# Substitutions in a nanobody against excinuclease ABC subunit C

Target, bacterial excinuclease ABC subunit C: MYYVYVLRSKKDGKLYTGFTENPEKRLKKHNTGEVLSTKGRGPFEIVYFEGCKNKTDALHREIYLKTSWGKRYVKNRIKNYMKIQNKLATVG

Starting nanobody, numbered sequentially: QVQLVESGGGLVQPGGRLRLSCAASGFTSSILFVQWYRQSPGTERELVAAIIFIGGPTDYGDSVKGRFTISRDNAKTTVYLEMNSLKPEDTATYYCSAKTRDDDYWGRGTQVTVSS

Computed backbone of the complex, before any changes:
């Protein structure tokens, strides 16, 4: 099973999209600073993921979700979660 | 050390052509896919083209489909973007990006200017 996942940084509130065979193990690597592209942005939580059987299908999906249209798609899919987080950030 | 180096940018007239190169070196993990992005001042970064290294599937942004072609050199870790029928709206900094199992990597970019 191959996963395309979306993280939210608790530090900057921004999203990150990646690919893995093990979302829990990969999240730990992000949170221990072992991933260069997200180093210094931790801690993270997984806010969305998709799974499929074929690795190429998952890679194609990662590419899509990194586009402007794909980013809009994810934000819409998790809009209620994002509303709660924006309210908490505003209240401080 | 991991490096991605873009080259081949420049100034060209409308209707012209350019070929961009993205040379990869120092990778210890296999590259899964490479993307070309572009960005103009004041705009968001836009996906231009992508190639998945297993099997070679390609994908293109709607604004460049039919005019641009992404390819790779099987003998070297180099990815190309052939840009034909260039328009003023193609003016941007072009970046290559490589995805491995471990991380995402980016080049510094190369400037393409299409002007009459």
């Amino acid at each position: 099973m191959y996963y395309v996942y979306v993280l939210r940084s608790k530090k900057d509130g921004k999203l990150y999209t990646g690919f893995t065979e093990n979302p829990e193990k990969r999240l730990k690597k992000h949170n221990t600073g072992e991933v260069l592209s997200t180093k210094g942005r931790g801690p993270f939580e997984i806010v969305y993921f998709e799974g499929c059987k074929n690795k190429t299908d998952a890679l194609h999906r990662e590419i899509y979700l990194k586009t402007s249209w794909g980013k809009r798609y994810v934000k819409n899919r998790i809009k209620n979660y994002m509303k709660i987080q924006n309210k908490l950030a505003t209240v401080g | 050390q991991v490096q991605l180096v873009e080259s081949g940018g420049g100034l060209v007239q409308p209707g012209g052509r350019l070929r961009l190169s993205c040379a990869a070196s120092g990778f210890t993990s296999s590259i899964l896919f490479v993307q070309w992005y572009r960005q103009s001042p004041g705009t968001e970064r836009e996906l231009v083209a992508a190639i998945i290294f297993i099997g070679g599937p390609t994908d293109y942004g709607d604004s460049v489909k039919g005019r641009f072609t992404i390819s790779r050199d099987n003998a070297k870790t180099t990815v190309y973007l052939e840009m034909n029928s260039l328009k003023p709206e193609d003016t941007a900094t072009y970046y290559c990006s490589a995805k491995t199992r471990d991380d995402d990597y980016w080049g510094r970019g190369t400037q393409v200017t299409v002007s009459s």

All structures and changes in binding described here are computed predictions, not laboratory measurements.

## I54T/D103Y

Against the starting design, our first template, I54T/D103Y loses heavily on predicted affinity. Binder D103 in CDR3 lies against target V35 and L36 and hydrogen-bonds to L36 and S37, whereas binder I54 has no stable contact. Tyrosine probably fits this target loop poorly, but the variant cannot be placed reliably, and neither substitution is tested alone.

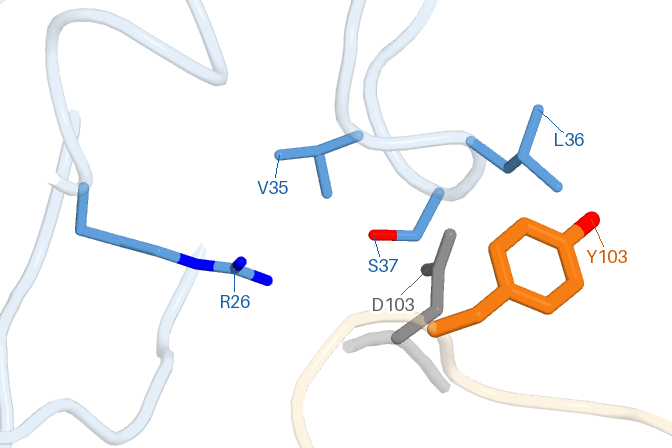
D103Y, with the old side chain gray, the new one orange, and target R26, V35, L36 and S37 blue. Only one of the repeated predictions is pictured each time, with dashes for its possible hydrogen bonds; a bond that most other predictions lack is treated as absent in the text.

## L32R

L32R is predicted to underperform the template by a wide margin. Binder L32 in CDR1 rests on target F19 and L59, and with arginine there, no credible complex emerges. The likely cause is a long, charged side chain forced against a hydrophobic patch.

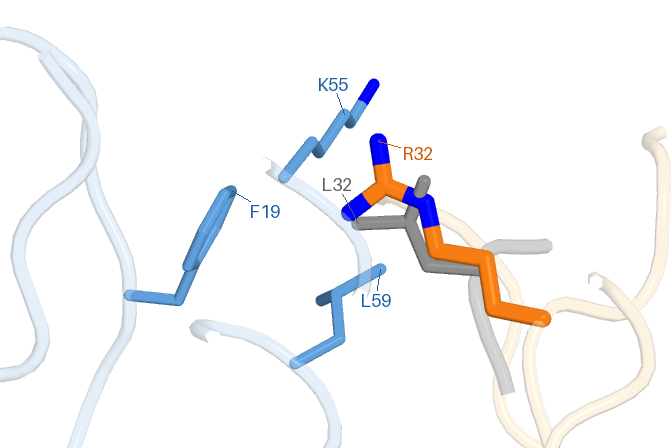
L32R beside target F19, K55 and L59.

## I52W/P57H

In silico, I52W/P57H should sharply lower affinity. In CDR2, binder I52 touches L59, H60 and I63 on a target helix, while binder P57 has no steady partner. Tryptophan may be too bulky here, although the variant yields no dependable structure and histidine could contribute.

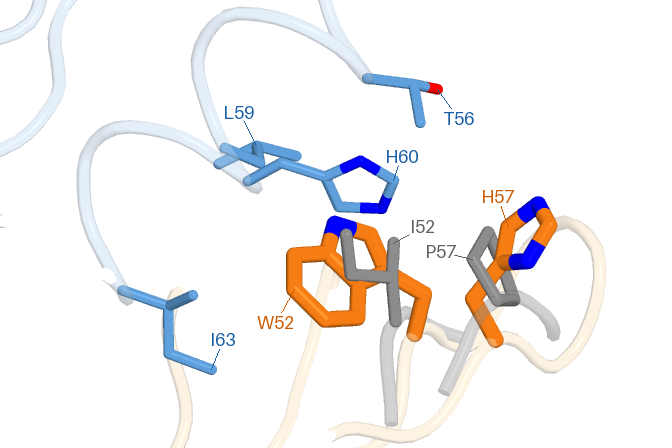
I52W/P57H with target T56, L59, H60 and I63.

## Q35E/D59N

Against the template, Q35E/D59N loses badly on computed affinity. Binder Q35 only grazes target I63 and K66, and binder D59 makes no lasting contact. The variant has no reliable binding mode, and these sparse contacts do not explain why.

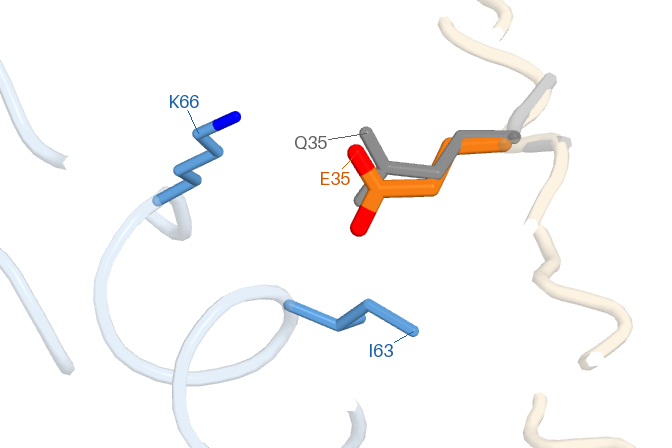
Q35E, overlaid on the template's pose, near target I63 and K66.

## D59G/D103W

D59G/D103W falls far short of the template in the prediction. Again the hydrogen-bonding aspartate facing target L36 and S37 gives way to an aromatic ring, and again no convincing complex forms. This suggests that the loop prefers a small polar partner, though glycine at binder position 59 may also matter.

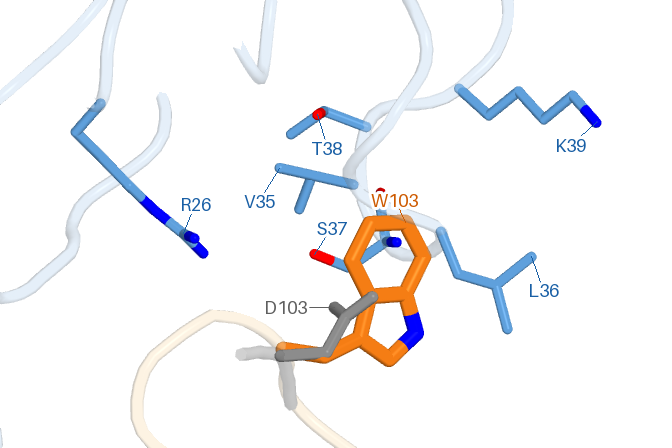
D103W, overlaid on the template's pose, by target V35, L36, S37, T38 and K39.

## I52L/R101M/D103E

In silico, I52L/R101M/D103E should lower affinity. Binder L52 keeps target H60 and I63 but loses L59. Binder M101 removes a positive charge near target K55 and touches F19. Binder E103 retains the hydrogen bond to the target L36 backbone but none to S37. The losses plausibly outweigh the gain, suggesting that branching and length matter even in conservative substitutions.

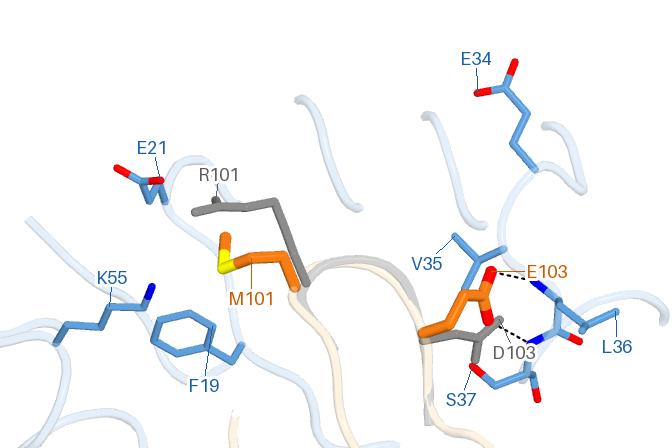
D103E and R101M with target F19, V35, L36, S37 and K55.

## F33V

Against the template, F33V roughly ties on predicted affinity and is not kept. Binder F33 in CDR1 contacts target L59, E62 and I63; valine keeps L59 and I63. The hydrophobic contacts apparently supply most of what phenylalanine offers.

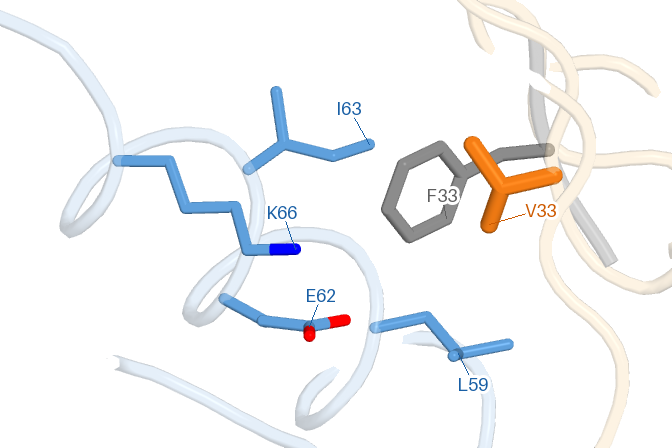
F33V facing target L59, E62, I63 and K66.

## Q35Y/K99P

Q35Y/K99P is predicted to trail the template by a long way. Proline removes the salt bridge from binder K99 to target E62 and may distort CDR3, while tyrosine adds bulk near target I63 and K66. Without a trustworthy model of the complex, either could be responsible.

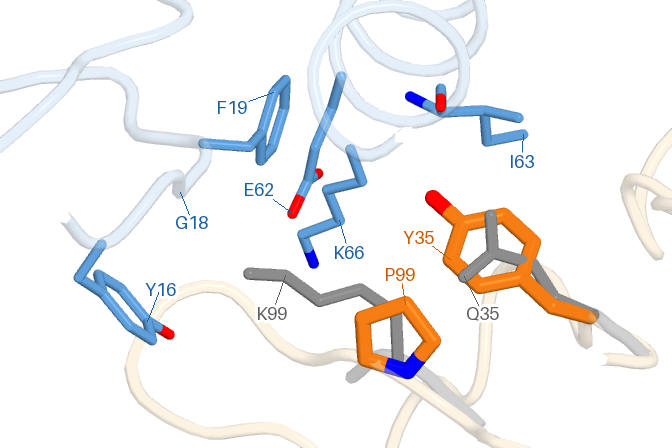
Q35Y/K99P, overlaid on the template's pose, with target F19, E62, I63 and K66.

## G55R/D59Y

In silico, G55R/D59Y should raise affinity, and it becomes the template. In CDR2, binder Y59 reaches target I63 and T67, where aspartate had no steady contact. Binder position 55 lacks a stable partner both before and after. The ring's added packing is the likelier explanation, but the substitutions are not separated.

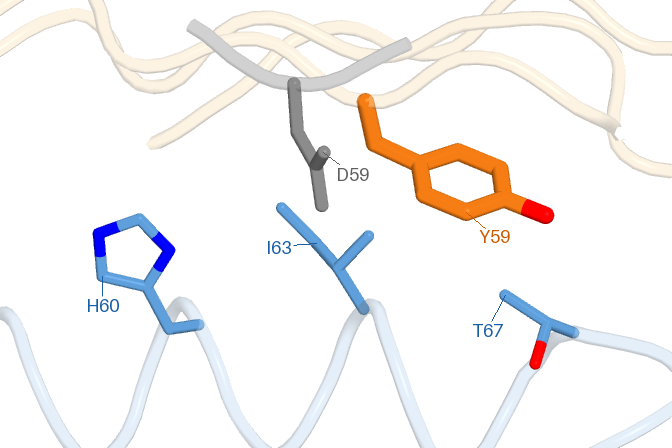
D59Y near target H60, I63 and T67.

## K99R

Against the new template, K99R wins on predicted affinity and is carried forward. Like lysine, binder R99 touches target F19 and forms a salt bridge with E62, but it also lies against E62 and hydrogen-bonds to the F19 backbone. The broad guanidinium group can serve several partners at once. That seems to outweigh its proximity to positive target R26 and K66, and a lost contact between binder P57 and target H60.

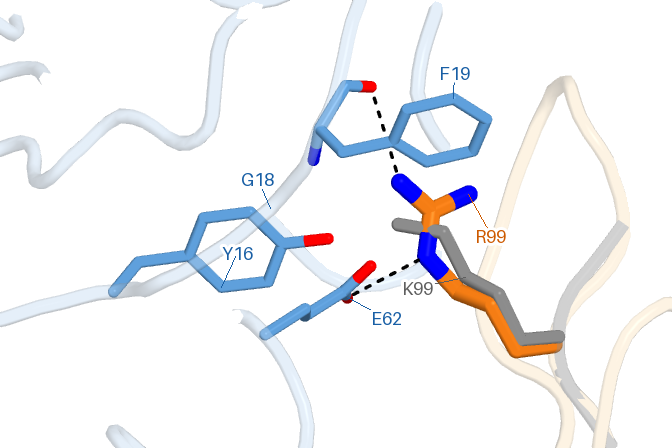
K99R among target Y16, G18, F19 and E62.

## F33H/Y59W/D104N

F33H/Y59W/D104N greatly underperforms the template in the model. Binder H33 still touches target L59 and I63 and gains a hydrogen bond to E62, while binder W59 retains target I63 and T67. Binder N104 keeps its hydrogen bond to target Y16 but, being neutral, gives up the salt bridge with K66. That loss is a plausible cause, though binder R99 also stops resting on target F19.

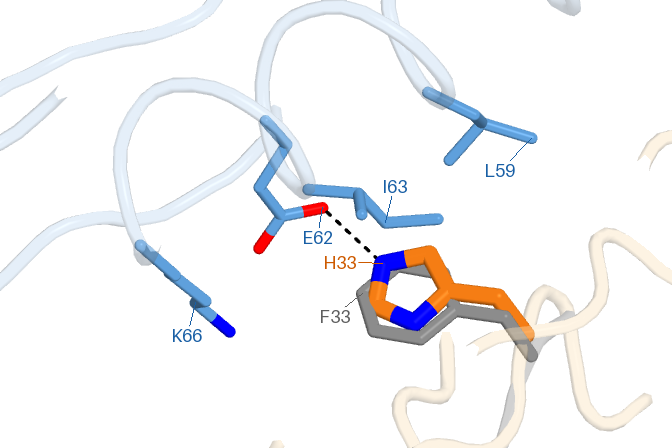
F33H with target L59, E62, I63 and K66.

## F33K/T58L

In silico, F33K/T58L should lower affinity substantially. Binder K33 keeps the ring's packing partners and forms a salt bridge with target E62, but sits near target K66. Binder L58 settles on target H60, which threonine only brushed, and binder R99 exchanges packing on target F19 for a hydrogen bond to Y16. Repulsion and partial burial of lysine's charge may cost more than its salt bridge returns.

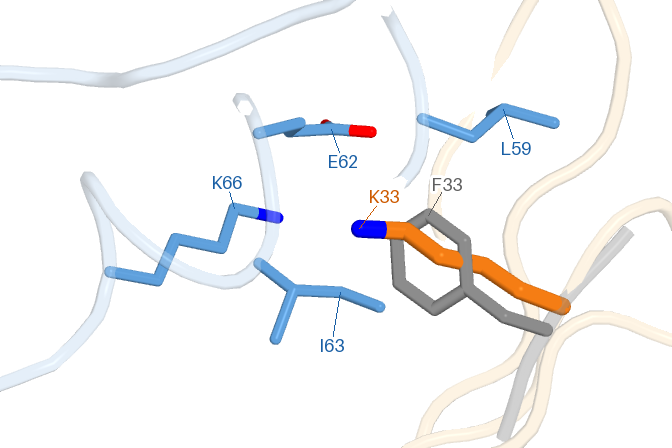
F33K beside target L59, E62, I63 and K66.

## F33Y/R101E/D104E

Against the template, F33Y/R101E/D104E wins on computed affinity, and all three substitutions are kept. Binder Y33 preserves the ring's contacts and adds hydrogen bonds to target E62 and K66, as a hydroxyl can both donate and accept. Binder position 101 trades a salt bridge with target E21, present in this template, for one with K55.

Binder E104 still engages target Y16 and K66 but no longer lies close to negative E62. Each change looks favorable, and none can be credited alone.

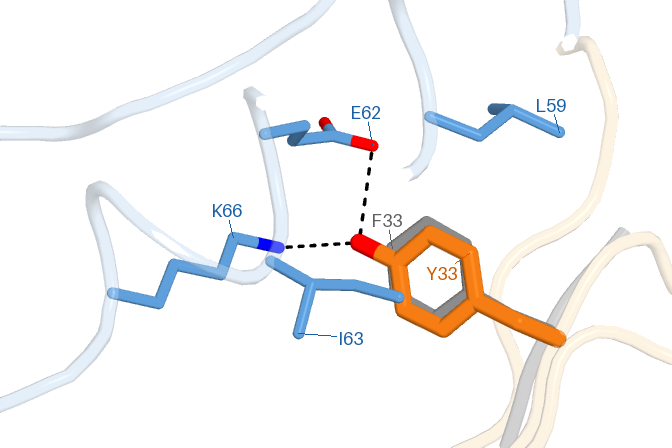
F33Y facing target L59, E62, I63 and K66.

## L32S/I52V/R99K

L32S/I52V/R99K is predicted to fall far below the updated template. Of target F19, K55 and L59, binder S32 retains only L59. Binder V52 keeps target H60 but loses L59 and I63, and binder K99 holds only the salt bridge with target E62. Three smaller side chains probably leave too much hydrophobic surface uncovered.

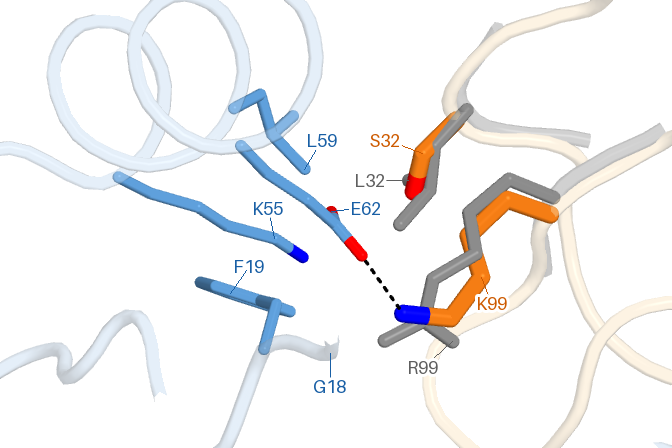
R99K and L32S with target G18, F19, K55, L59 and E62.

## T28I/I54Y

In silico, T28I/I54Y should leave affinity about unchanged, so the template stays. Binder position 28 makes no lasting contact in either form. Binder Y54 hydrogen-bonds to target T56, which isoleucine merely skimmed, and rests on T56 and L59. However, binder I52 loses target L59, so gain and loss may cancel.

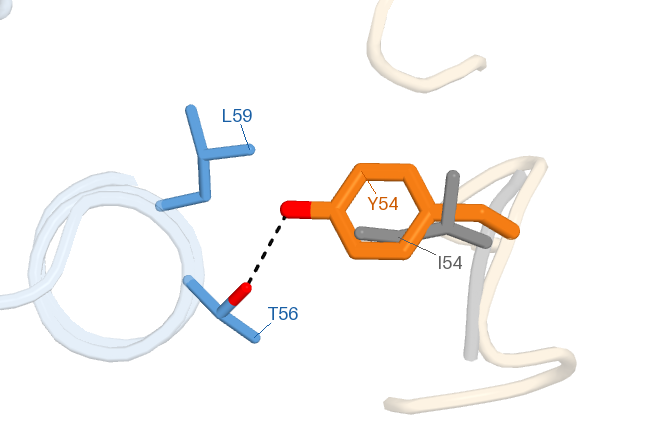
I54Y next to target T56 and L59.

## L32F/Y33P/D103G

Against the template, L32F/Y33P/D103G loses heavily on predicted affinity. Phenylalanine enlarges the side chain facing target F19, K55 and L59. Proline removes the hydroxyl bonded to target E62 and K66, and glycine removes the side chain holding the target's V35–S37 loop. No reliable complex results, and any of these changes could contribute.

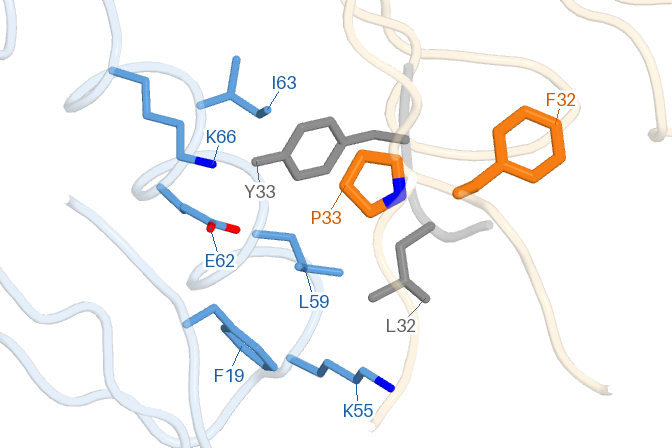
Y33P and L32F with target F19, K55, L59, E62, I63 and K66.

## The final design: F33Y/G55R/D59Y/K99R/R101E/D104E

The best design combines G55R/D59Y, K99R and F33Y/R101E/D104E. It is predicted to bind far better than the starting nanobody, with a confidently modelled interface.

Final sequence: QVQLVESGGGLVQPGGRLRLSCAASGFTSSILYVQWYRQSPGTERELVAAIIFIRGPTYYGDSVKGRFTISRDNAKTTVYLEMNSLKPEDTATYYCSARTEDDEYWGRGTQVTVSS

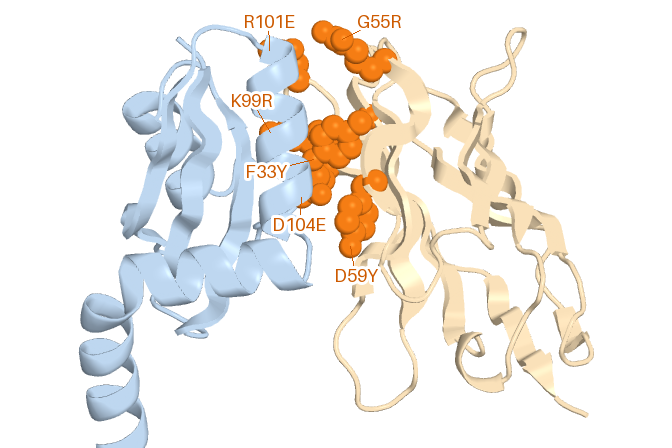
The final complex, with the target pale blue, the binder pale orange and side chains that differ from the start as orange spheres.

## What this target wants from a binder

The predictions favor close hydrophobic cover of target F19, L59 and I63, supplied in part by binder L32 and I52. Tyrosine suits binder position 33, where packing meets charged partners, and position 59, which extends the interface to target T67.

They also favor well-placed charges in CDR3: arginine at 99 for target E62 and the F19 backbone, glutamate at 101 for target K55, aspartate at 103 for target L36 and S37, and an acidic residue at 104 for target Y16 and K66.

The clearest thing to avoid is arginine at binder position 32. Combined substitutions also argue against resizing binder residues 32 or 52, replacing D103, neutralizing 104, placing lysine at 33, altering Q35, or introducing proline at 33 or 99.